Shaping a nanobody against a bacterial nucleotidyl transferase domain

This site mixes exposed aromatic and aliphatic side chains with glutamates, lysines and an arginine, so a binder has to cover greasy surface without stranding the charges beside it. The target is a polymerase nucleotidyl transferase domain-containing protein from Bacillota.

Target sequence: MSKQIFTIENITALVKPLAQKYHVKEVYLFGSYVRGEADENSDLDFLVFGGEGFKITHIFAFGEELREILQKCVDVFEINEINQDSEFYKTIMREKVLVV

Starting nanobody: DVQLVESGGGLVQPGGSLRLSCAASGFTGRTYAMGWFRQAPGKEREFIGAIDVSDGSTYYADSEQGRFTISRDNSKNTLYLQMNSLRPEDTAVYYCAKRVGGISGGSDVGYKDYWGQGTLVTVSS

Backbone model:
């Protein structure tokens, strides 16, 4: 796994072609990278919103290709089923940054 | 207790076939998709393919060349991977994954991916 600490610009450039491939309409970054707390071992946390043509089966492939390109542990969450009453939802909504 | 248990792995000669199974038990949330991955010794984990639980449609990695087929038995909550024309390069631990809506036991996450422990496939040249 890479020990690189990516910039948001780097992440955007790498993620954009994959989002197009899998019909992901919006990709947001959240967690330590957007809080400026990332270190060389930090995971990348993504929130995605699927567009027309998106299939839930694509999420497995999308996540794995992200891990391969970024050489980091990657968590991918899909927006439609997140519990809107949760602290997790509130935290993501406060801190998320659009990257695609 | 939620569990995903892969089985059907073993030693097989090149050109042979194996059918892997993944039995799911104890899940209470909605299942959206199930998938197969593998990890060869010293390699990164690799996506093989997935099936949409609602309509049975499948999606395979671009590197897949039609030798593997994913299917599911809805009545038994079991996912299958049929592997044909096996090659030494297919030697790996094969993992099943399940994407479930995040309603399990106080979890606030919208989705959670569950992974099995893996089953070893060895293709001996």
């Amino acid at each position: 796994m890479s020990k690189q600490i990516f910039t948001i610009e780097n992440i955007t450039a790498l993620v954009k072609p994959l989002a197009q491939k899998y019909h992901v309409k919006e990709v947001y970054l959240f967690g330590s990278y957007v809080r400026g707390e990332a270190d060389e071992n930090s995971d990348l946390d993504f929130l995605v919103f699927g567009g027309e043509g998106f299939k839930i089966t694509h999420i497995f492939a999308f996540g794995e290709e992200l891990r391969e390109i970024l050489q980091k542990c990657v968590d991918v969450f899909e927006i439609n089923e997140i519990n809107q009453d949760s602290e997790f939802y509130k935290t993501i909504m406060r801190e998320k940054v659009l990257v695609v | 207790d939620v569990q995903l248990v892969e089985s059907g792995g073993g030693l097989v000669q090149p050109g042979g076939s194996l059918r892997l199974s993944c039995a799911a038990s104890g899940f209470t949330g909605r299942t959206y998709a199930m998938g197969w991955f593998r990890q060869a010794p010293g390699k990164e984990r690799e996506f093989i393919g997935a099936i949409d639980v609602s309509d049975g449609s499948t999606y395979y990695a671009d590197s897949e060349q039609g030798r593997f087929t994913i299917s599911r038995d809805n009545s038994k909550n079991t996912l299958y991977l049929q592997m044909n024309s096996l090659r030494p390069e297919d030697t790996a631990v094969y993992y099943c994954a399940k994407r479930v809506g995040g309603i399990s036991g106080g979890s606030d996450v919208g989705y959670k991916d569950y992974w099995g422990q893996g089953t070893l496939v060895t293709v001996s040249s």

All structures and effects here come from prediction, and real binding may differ. Numbering is sequential along each chain and follows no antibody scheme.

At the start, the nanobody surrounds target F60 with A33, F37, F47, A50, A97 and R99. In CDR2, Y59 lies against target Y22, H58 and A61, while in CDR3, V109 and Y111 meet target F88 and E81, respectively. Framework E44 and D62 form salt bridges with target R67 and K21. Every mutation is in the nanobody, and each variant is compared with the template, the best design so far.

Y59R is predicted to bind far more weakly. The tyrosine rests on target Y22, H58 and A61, whereas the arginine variant cannot be placed reliably. A flexible, charged chain is probably a poor substitute for a flat ring here.

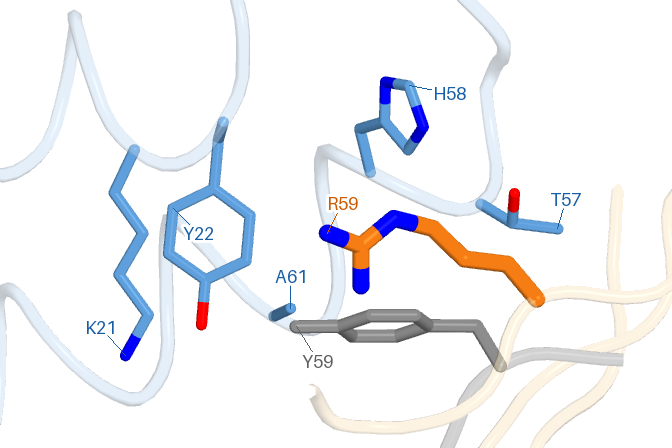
Y59R, with the old side chain gray, the new one orange, and target residues including Y22, H58 and A61 blue. Dashes in these pictures mark polar contacts in a single prediction; some don't hold up in repeat predictions, and the text doesn't count them.

Together, R30H, Y32S, A33V and R99W are predicted to be neutral. V33 reaches beyond target F60 to I56 and T57. W99 gives up arginine's hydrogen bond to the target V76 backbone but touches target E81, which also gains a backbone hydrogen bond from binder G102. S32 loses its E81 contact, and position 30 stays unengaged. Gains and losses may cancel, and the template stands.

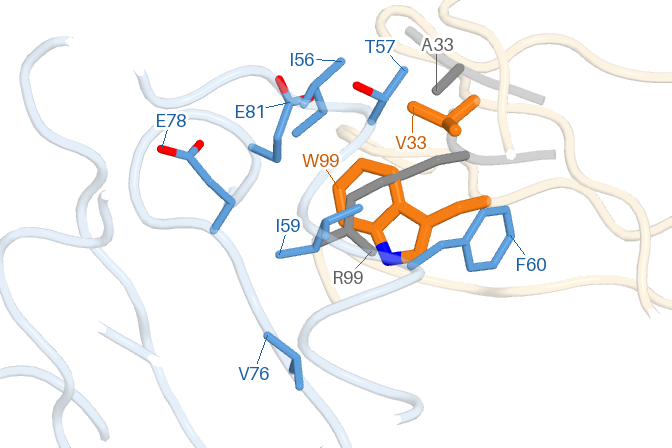
R99W and A33V near target I56, F60, V76 and E81.

Pairing A50S with Y59N is predicted to diminish binding. Binder A50 sits against target T57 and F60, next to the patch that Y59 covers. No dependable pose emerges, but both replacements put polar groups where nonpolar packing seems useful.

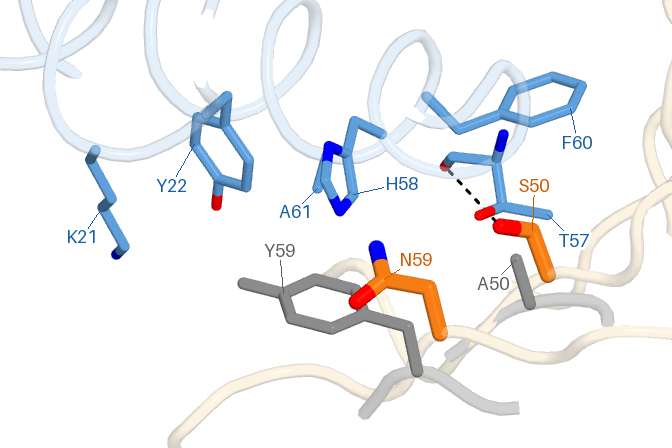
Y59N and A50S beside target Y22, T57, H58 and F60.

I51Y leaves predicted binding about the same. Either side chain only grazes target T57, and a new salt bridge from binder D55 to target K55 brings no evident advantage.

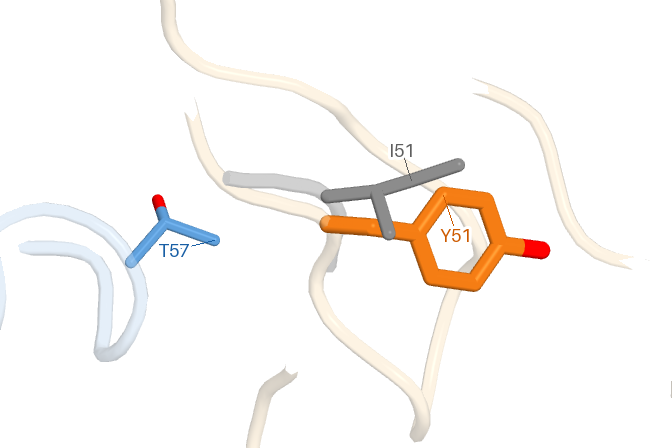
I51Y next to target T57.

Y59A is computed to be unfavorable, and its binding mode is uncertain. Alanine removes the ring from target Y22, H58 and A61 without adding a charge, which suggests that the ring itself matters.

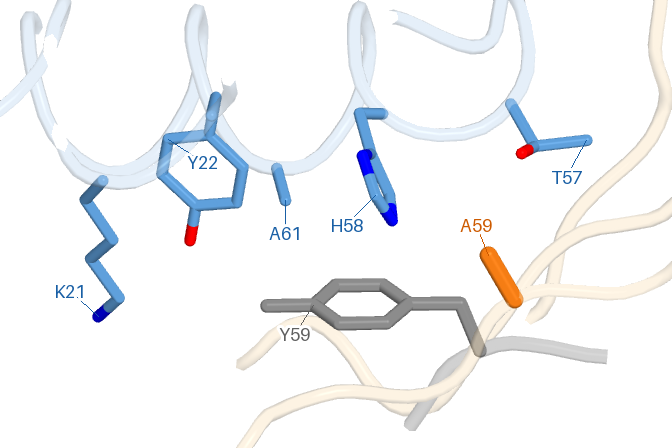
Y59A with target Y22, H58 and A61.

For V109F, the prediction is neutral. Valine lies against target F88, while phenylalanine merely brushes target F77 and F88, so the extra aromatic surface finds little to stack on.

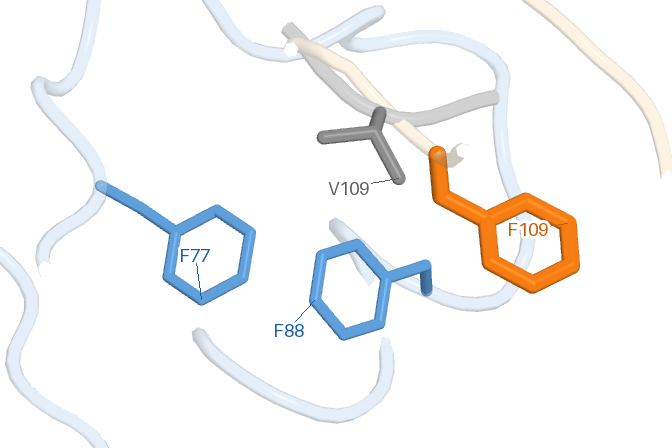
V109F with target F77 and F88.

The combination of A33W, M34F, D108L and G110T is predicted to be strongly deleterious, and it yields no trustworthy pose. In the template, A33 sits against target F60, while the other three make only glancing contacts. Tryptophan may overfill that space, though no single mutation can be blamed.

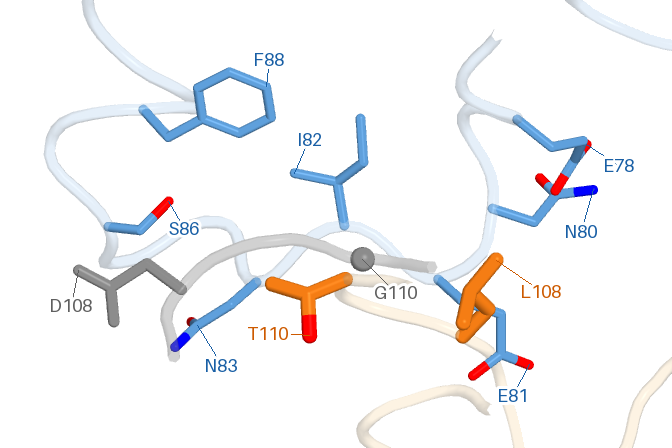
D108L and G110T laid onto the template's pose, near target E81, I82, N83 and F88.

With R30L, I51L, S57M and R99M, the nanobody is predicted to bind much more weakly. Of the original residues, only R99 is substantially engaged, lying along target I56, I59 and F60 and hydrogen bonding to the V76 backbone. Methionine's side chain cannot donate that bond, but the earlier R99W variant loses it at no net cost. Without a reliable pose, the cause stays open.

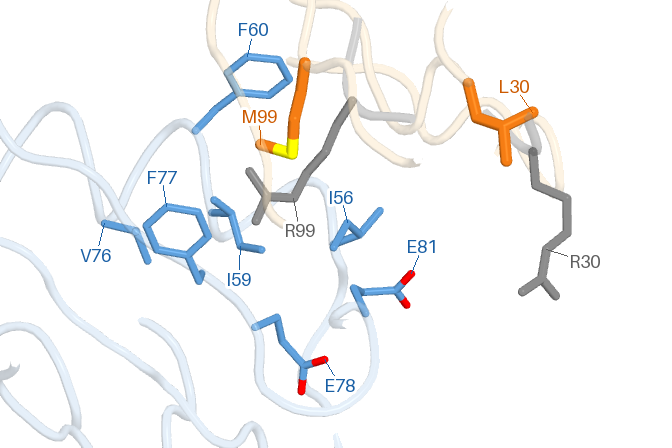
R99M and R30L, with target I56, I59, F60 and V76.

Y32I with S104Y is computed to make little difference. I32 keeps the contact with target E81 and adds I56, while position 104 goes from no steady contact to skimming target N83. The starting design remains the template.

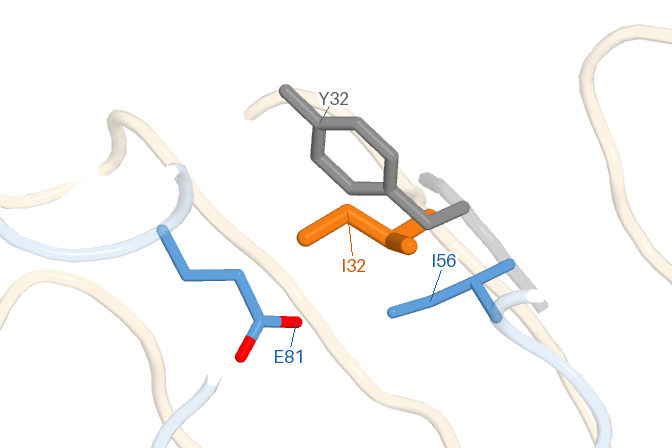
Y32I beside target I56 and E81.

Y59F with G110Y is predicted to boost binding, and both enter the template. F59 retains target Y22, H58 and A61 and adds T57, so the hydroxyl appears dispensable. Position 110 shifts its light contact from target E81, I82 and N83 to F77, and replacing glycine may also stiffen CDR3. Either mutation could supply the gain.

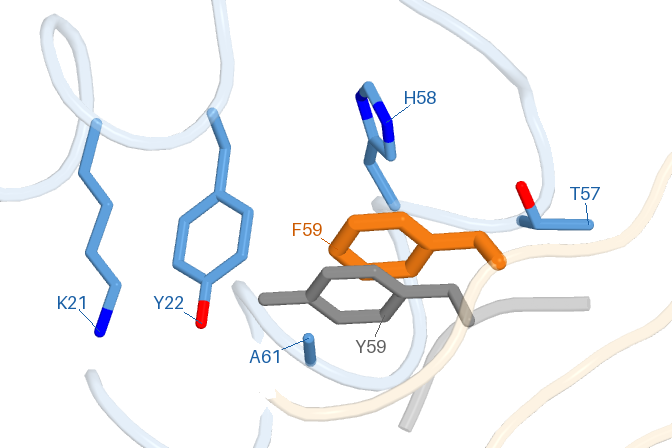
Y59F among target Y22, T57, H58 and A61.

D52N plus S107G is predicted to be deleterious. Binder D52 leans on target I56, but asparagine only skims I56 and T57. Position 107 grazes target S86 either way. Looser packing or a floppier loop could be responsible.

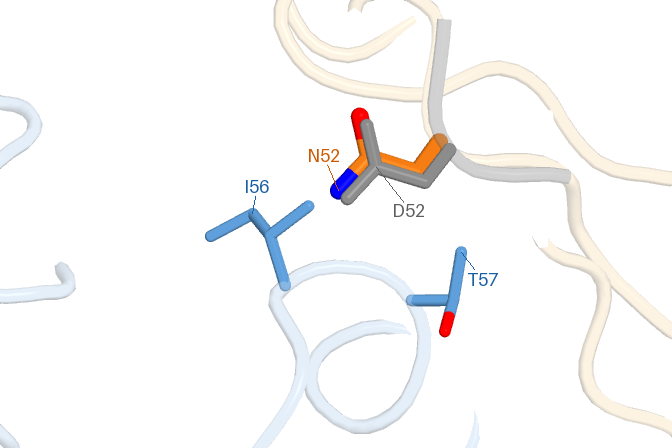
D52N near target I56 and T57.

Y111P is predicted to bind more tightly and is carried forward. Proline keeps the contact with target E81 and adds F77, while binder V109 gains a backbone hydrogen bond with target N83 and contact with S86. Proline's restricted backbone plausibly sets the loop in a shape that fits this surface.

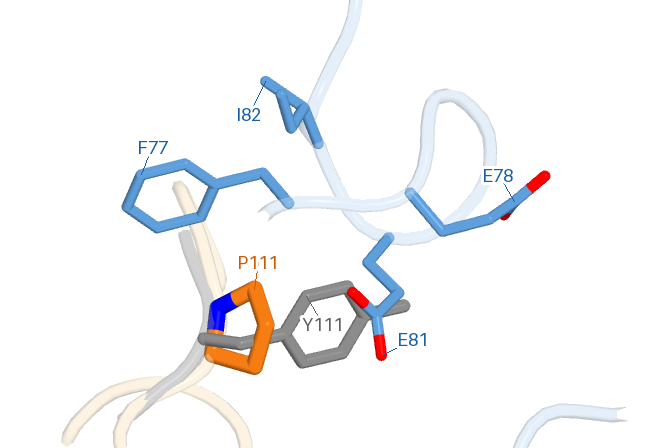
Y111P with target F77, E81 and I82.

Combining F59Y, V109R, Y110G and P111Y is computed to be highly unfavorable. R109 forms salt bridges with target D45 and D75 but loses the backbone bond to N83, and G110 gives up packing against target F77 and F88. Y111 trades target E81 for V76, while position 59 keeps its partners. Since all three adopted mutations are reversed, the arginine's own effect is unclear.

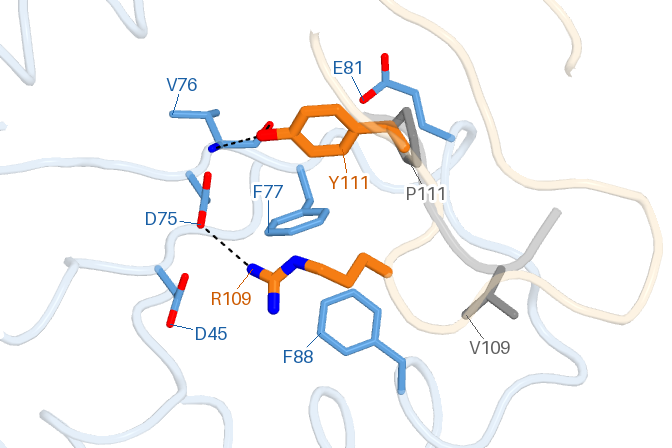
V109R and P111Y, with the old binder laid onto the new pose, near target D45, D75, V76 and F77.

A33K is predicted to diminish binding sharply. Where alanine meets only target F60, lysine adds I56, I59 and a salt bridge with E81. However, binder A50, F59 and R99 lose their respective contacts with target F60, T57 and I59. The long, charged chain probably crowds its neighbors and is costly to bury.

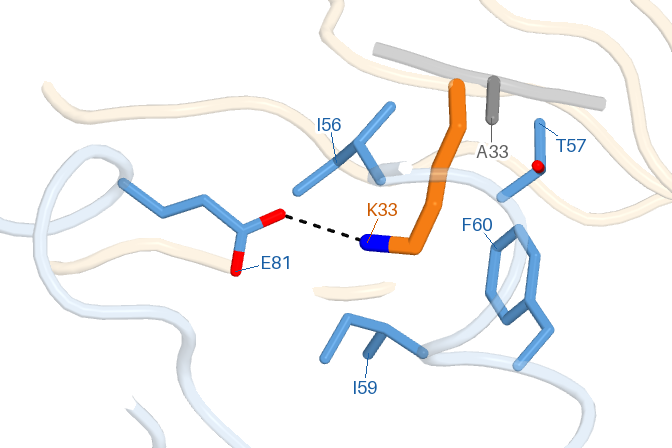
A33K among target I56, I59, F60 and E81.

Weaker binding is predicted for R99H. Histidine still touches target I59 and F60, but exchanges the E81 salt bridge for a hydrogen bond and drops the bond to V76. Binder V109 also lets go of target N83, S86 and F88. New contacts from binder G102 and P111 apparently do not compensate.

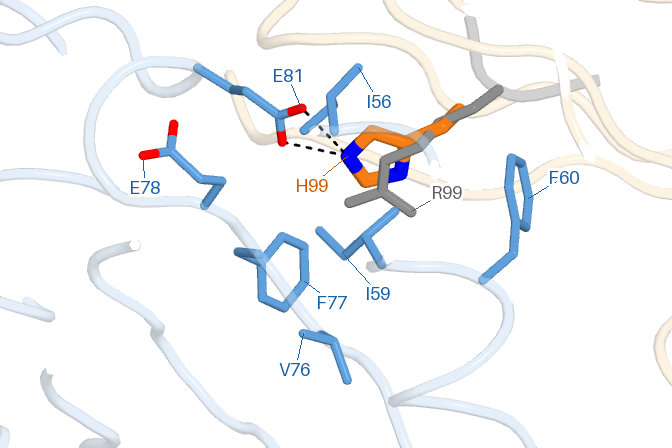
R99H with target I59, F60, V76 and E81.

The set A33V, S57D, V109Y and D113Q is predicted to be beneficial, and all four join the template. V33 extends from target F60 to I56 and T57, binder D57 forms a salt bridge with target K55, and Q113 closes onto target F60. Y109 loses the backbone bond to target N83 and most of its packing, while binder P111 picks up target I82 and F88. Fuller nonpolar coverage and the new charge pair are plausible causes, but neither is isolated.

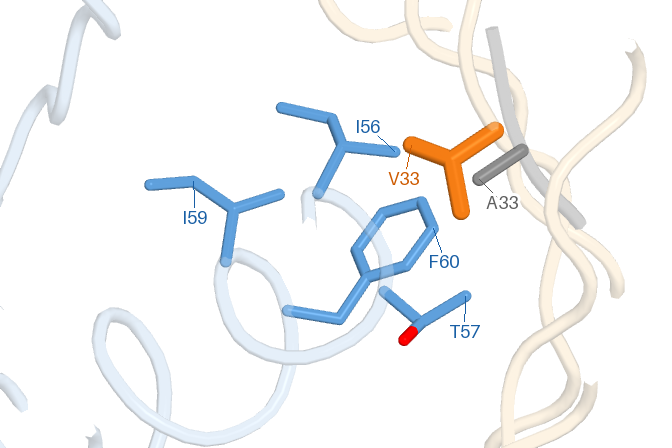
A33V beside target I56, T57 and F60.

Taken together, V33I, S104D, Y110G and P111Y are computed to be unfavorable. I33 has the same partners as valine, and position 104 remains free. Positions 110 and 111 both lose target F88, with 111 also losing I82, although binder Y109 moves onto F88. Binder A50 and D52 come away from target F60 and I56. Loop rearrangement or crowding by isoleucine might explain the result.

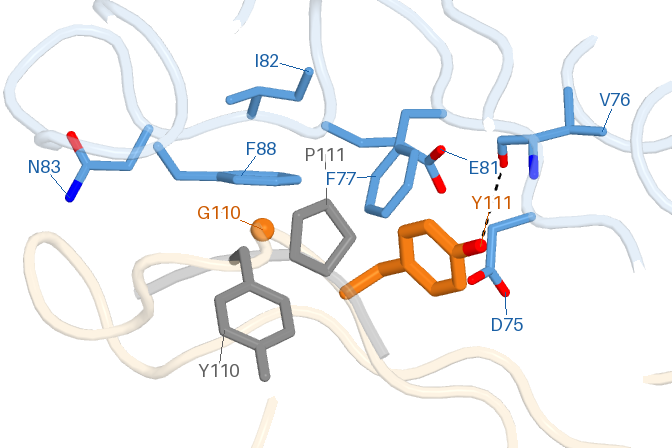
P111Y and Y110G near target F77, E81, I82 and F88.

A50R with F59L is predicted to bind far more weakly. R50 keeps target T57 and F60 and hydrogen bonds to the T57 backbone, but L59 holds none of the ring's contacts with target Y22, T57 and H58. Binder V33 and D52 also lose target I56. Leucine may fit poorly, or arginine may wedge the surfaces apart.

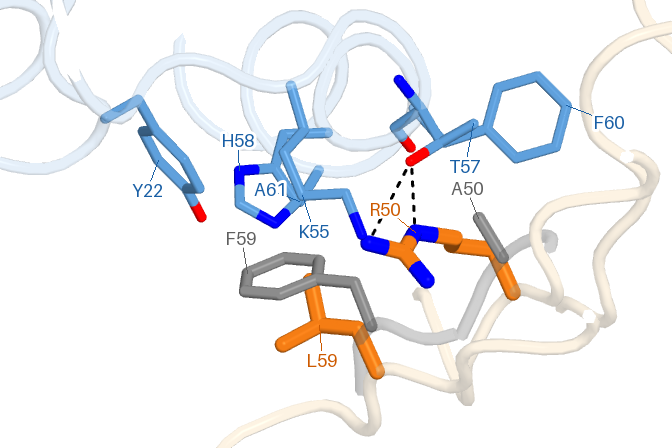
A50R and F59L with target Y22, T57, H58 and F60.

S107E is predicted to be neutral and is not kept. Neither serine nor glutamate makes a lasting contact, so the added charge has no evident partner.

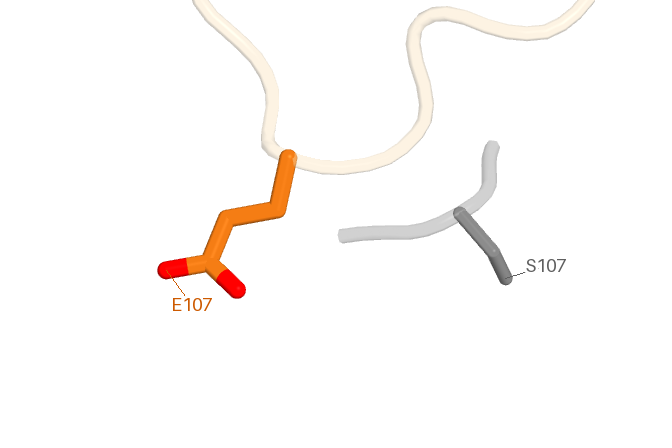
S107E, with the old binder laid onto the new pose and no target residue close enough to draw.

The best design carries A33V, S57D, Y59F, V109Y, G110Y, Y111P and D113Q. It is predicted to bind much more tightly than the starting nanobody, with a confidently modelled interface.

Final sequence: DVQLVESGGGLVQPGGSLRLSCAASGFTGRTYVMGWFRQAPGKEREFIGAIDVSDGDTFYADSEQGRFTISRDNSKNTLYLQMNSLRPEDTAVYYCAKRVGGISGGSDYYPKQYWGQGTLVTVSS

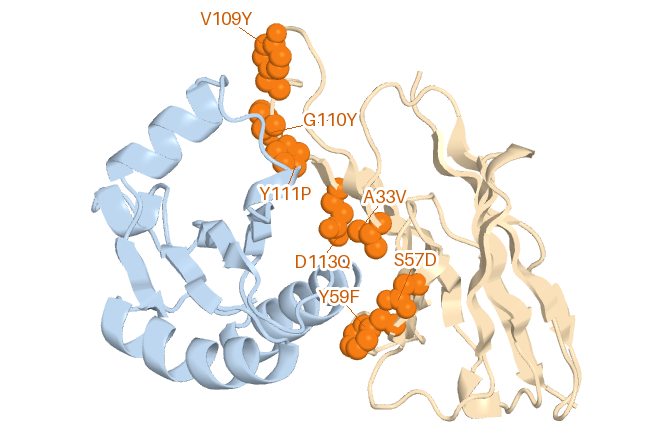
The final complex, with the target pale blue, the nanobody pale orange and its mutated side chains as orange spheres.

The predictions favor a snug, largely nonpolar enclosure for target F60, built from binder V33, F37, F47, A50 and A97 and edged by R99 and Q113. Binder positions 33 and 50 do best with small side chains, and position 59 with an aromatic ring facing target Y22 and H58. Arginine is preferred to histidine at 99, where it combines packing with polar bonds to target V76 and E81. Further along CDR3, proline at 111 is the one improvement shown on its own, and together with Y110 it covers target F77, I82 and F88.

Around the rim, the favored design pairs binder E44, R45, D57 and D62 with target R67, E64, K55 and K21, respectively. The predictions argue against removing the ring at binder position 59 or placing lysine at 33, and more tentatively against bulky residues at 33 or 50. A new salt bridge is not expected to help when it comes at the expense of the packing around target F60.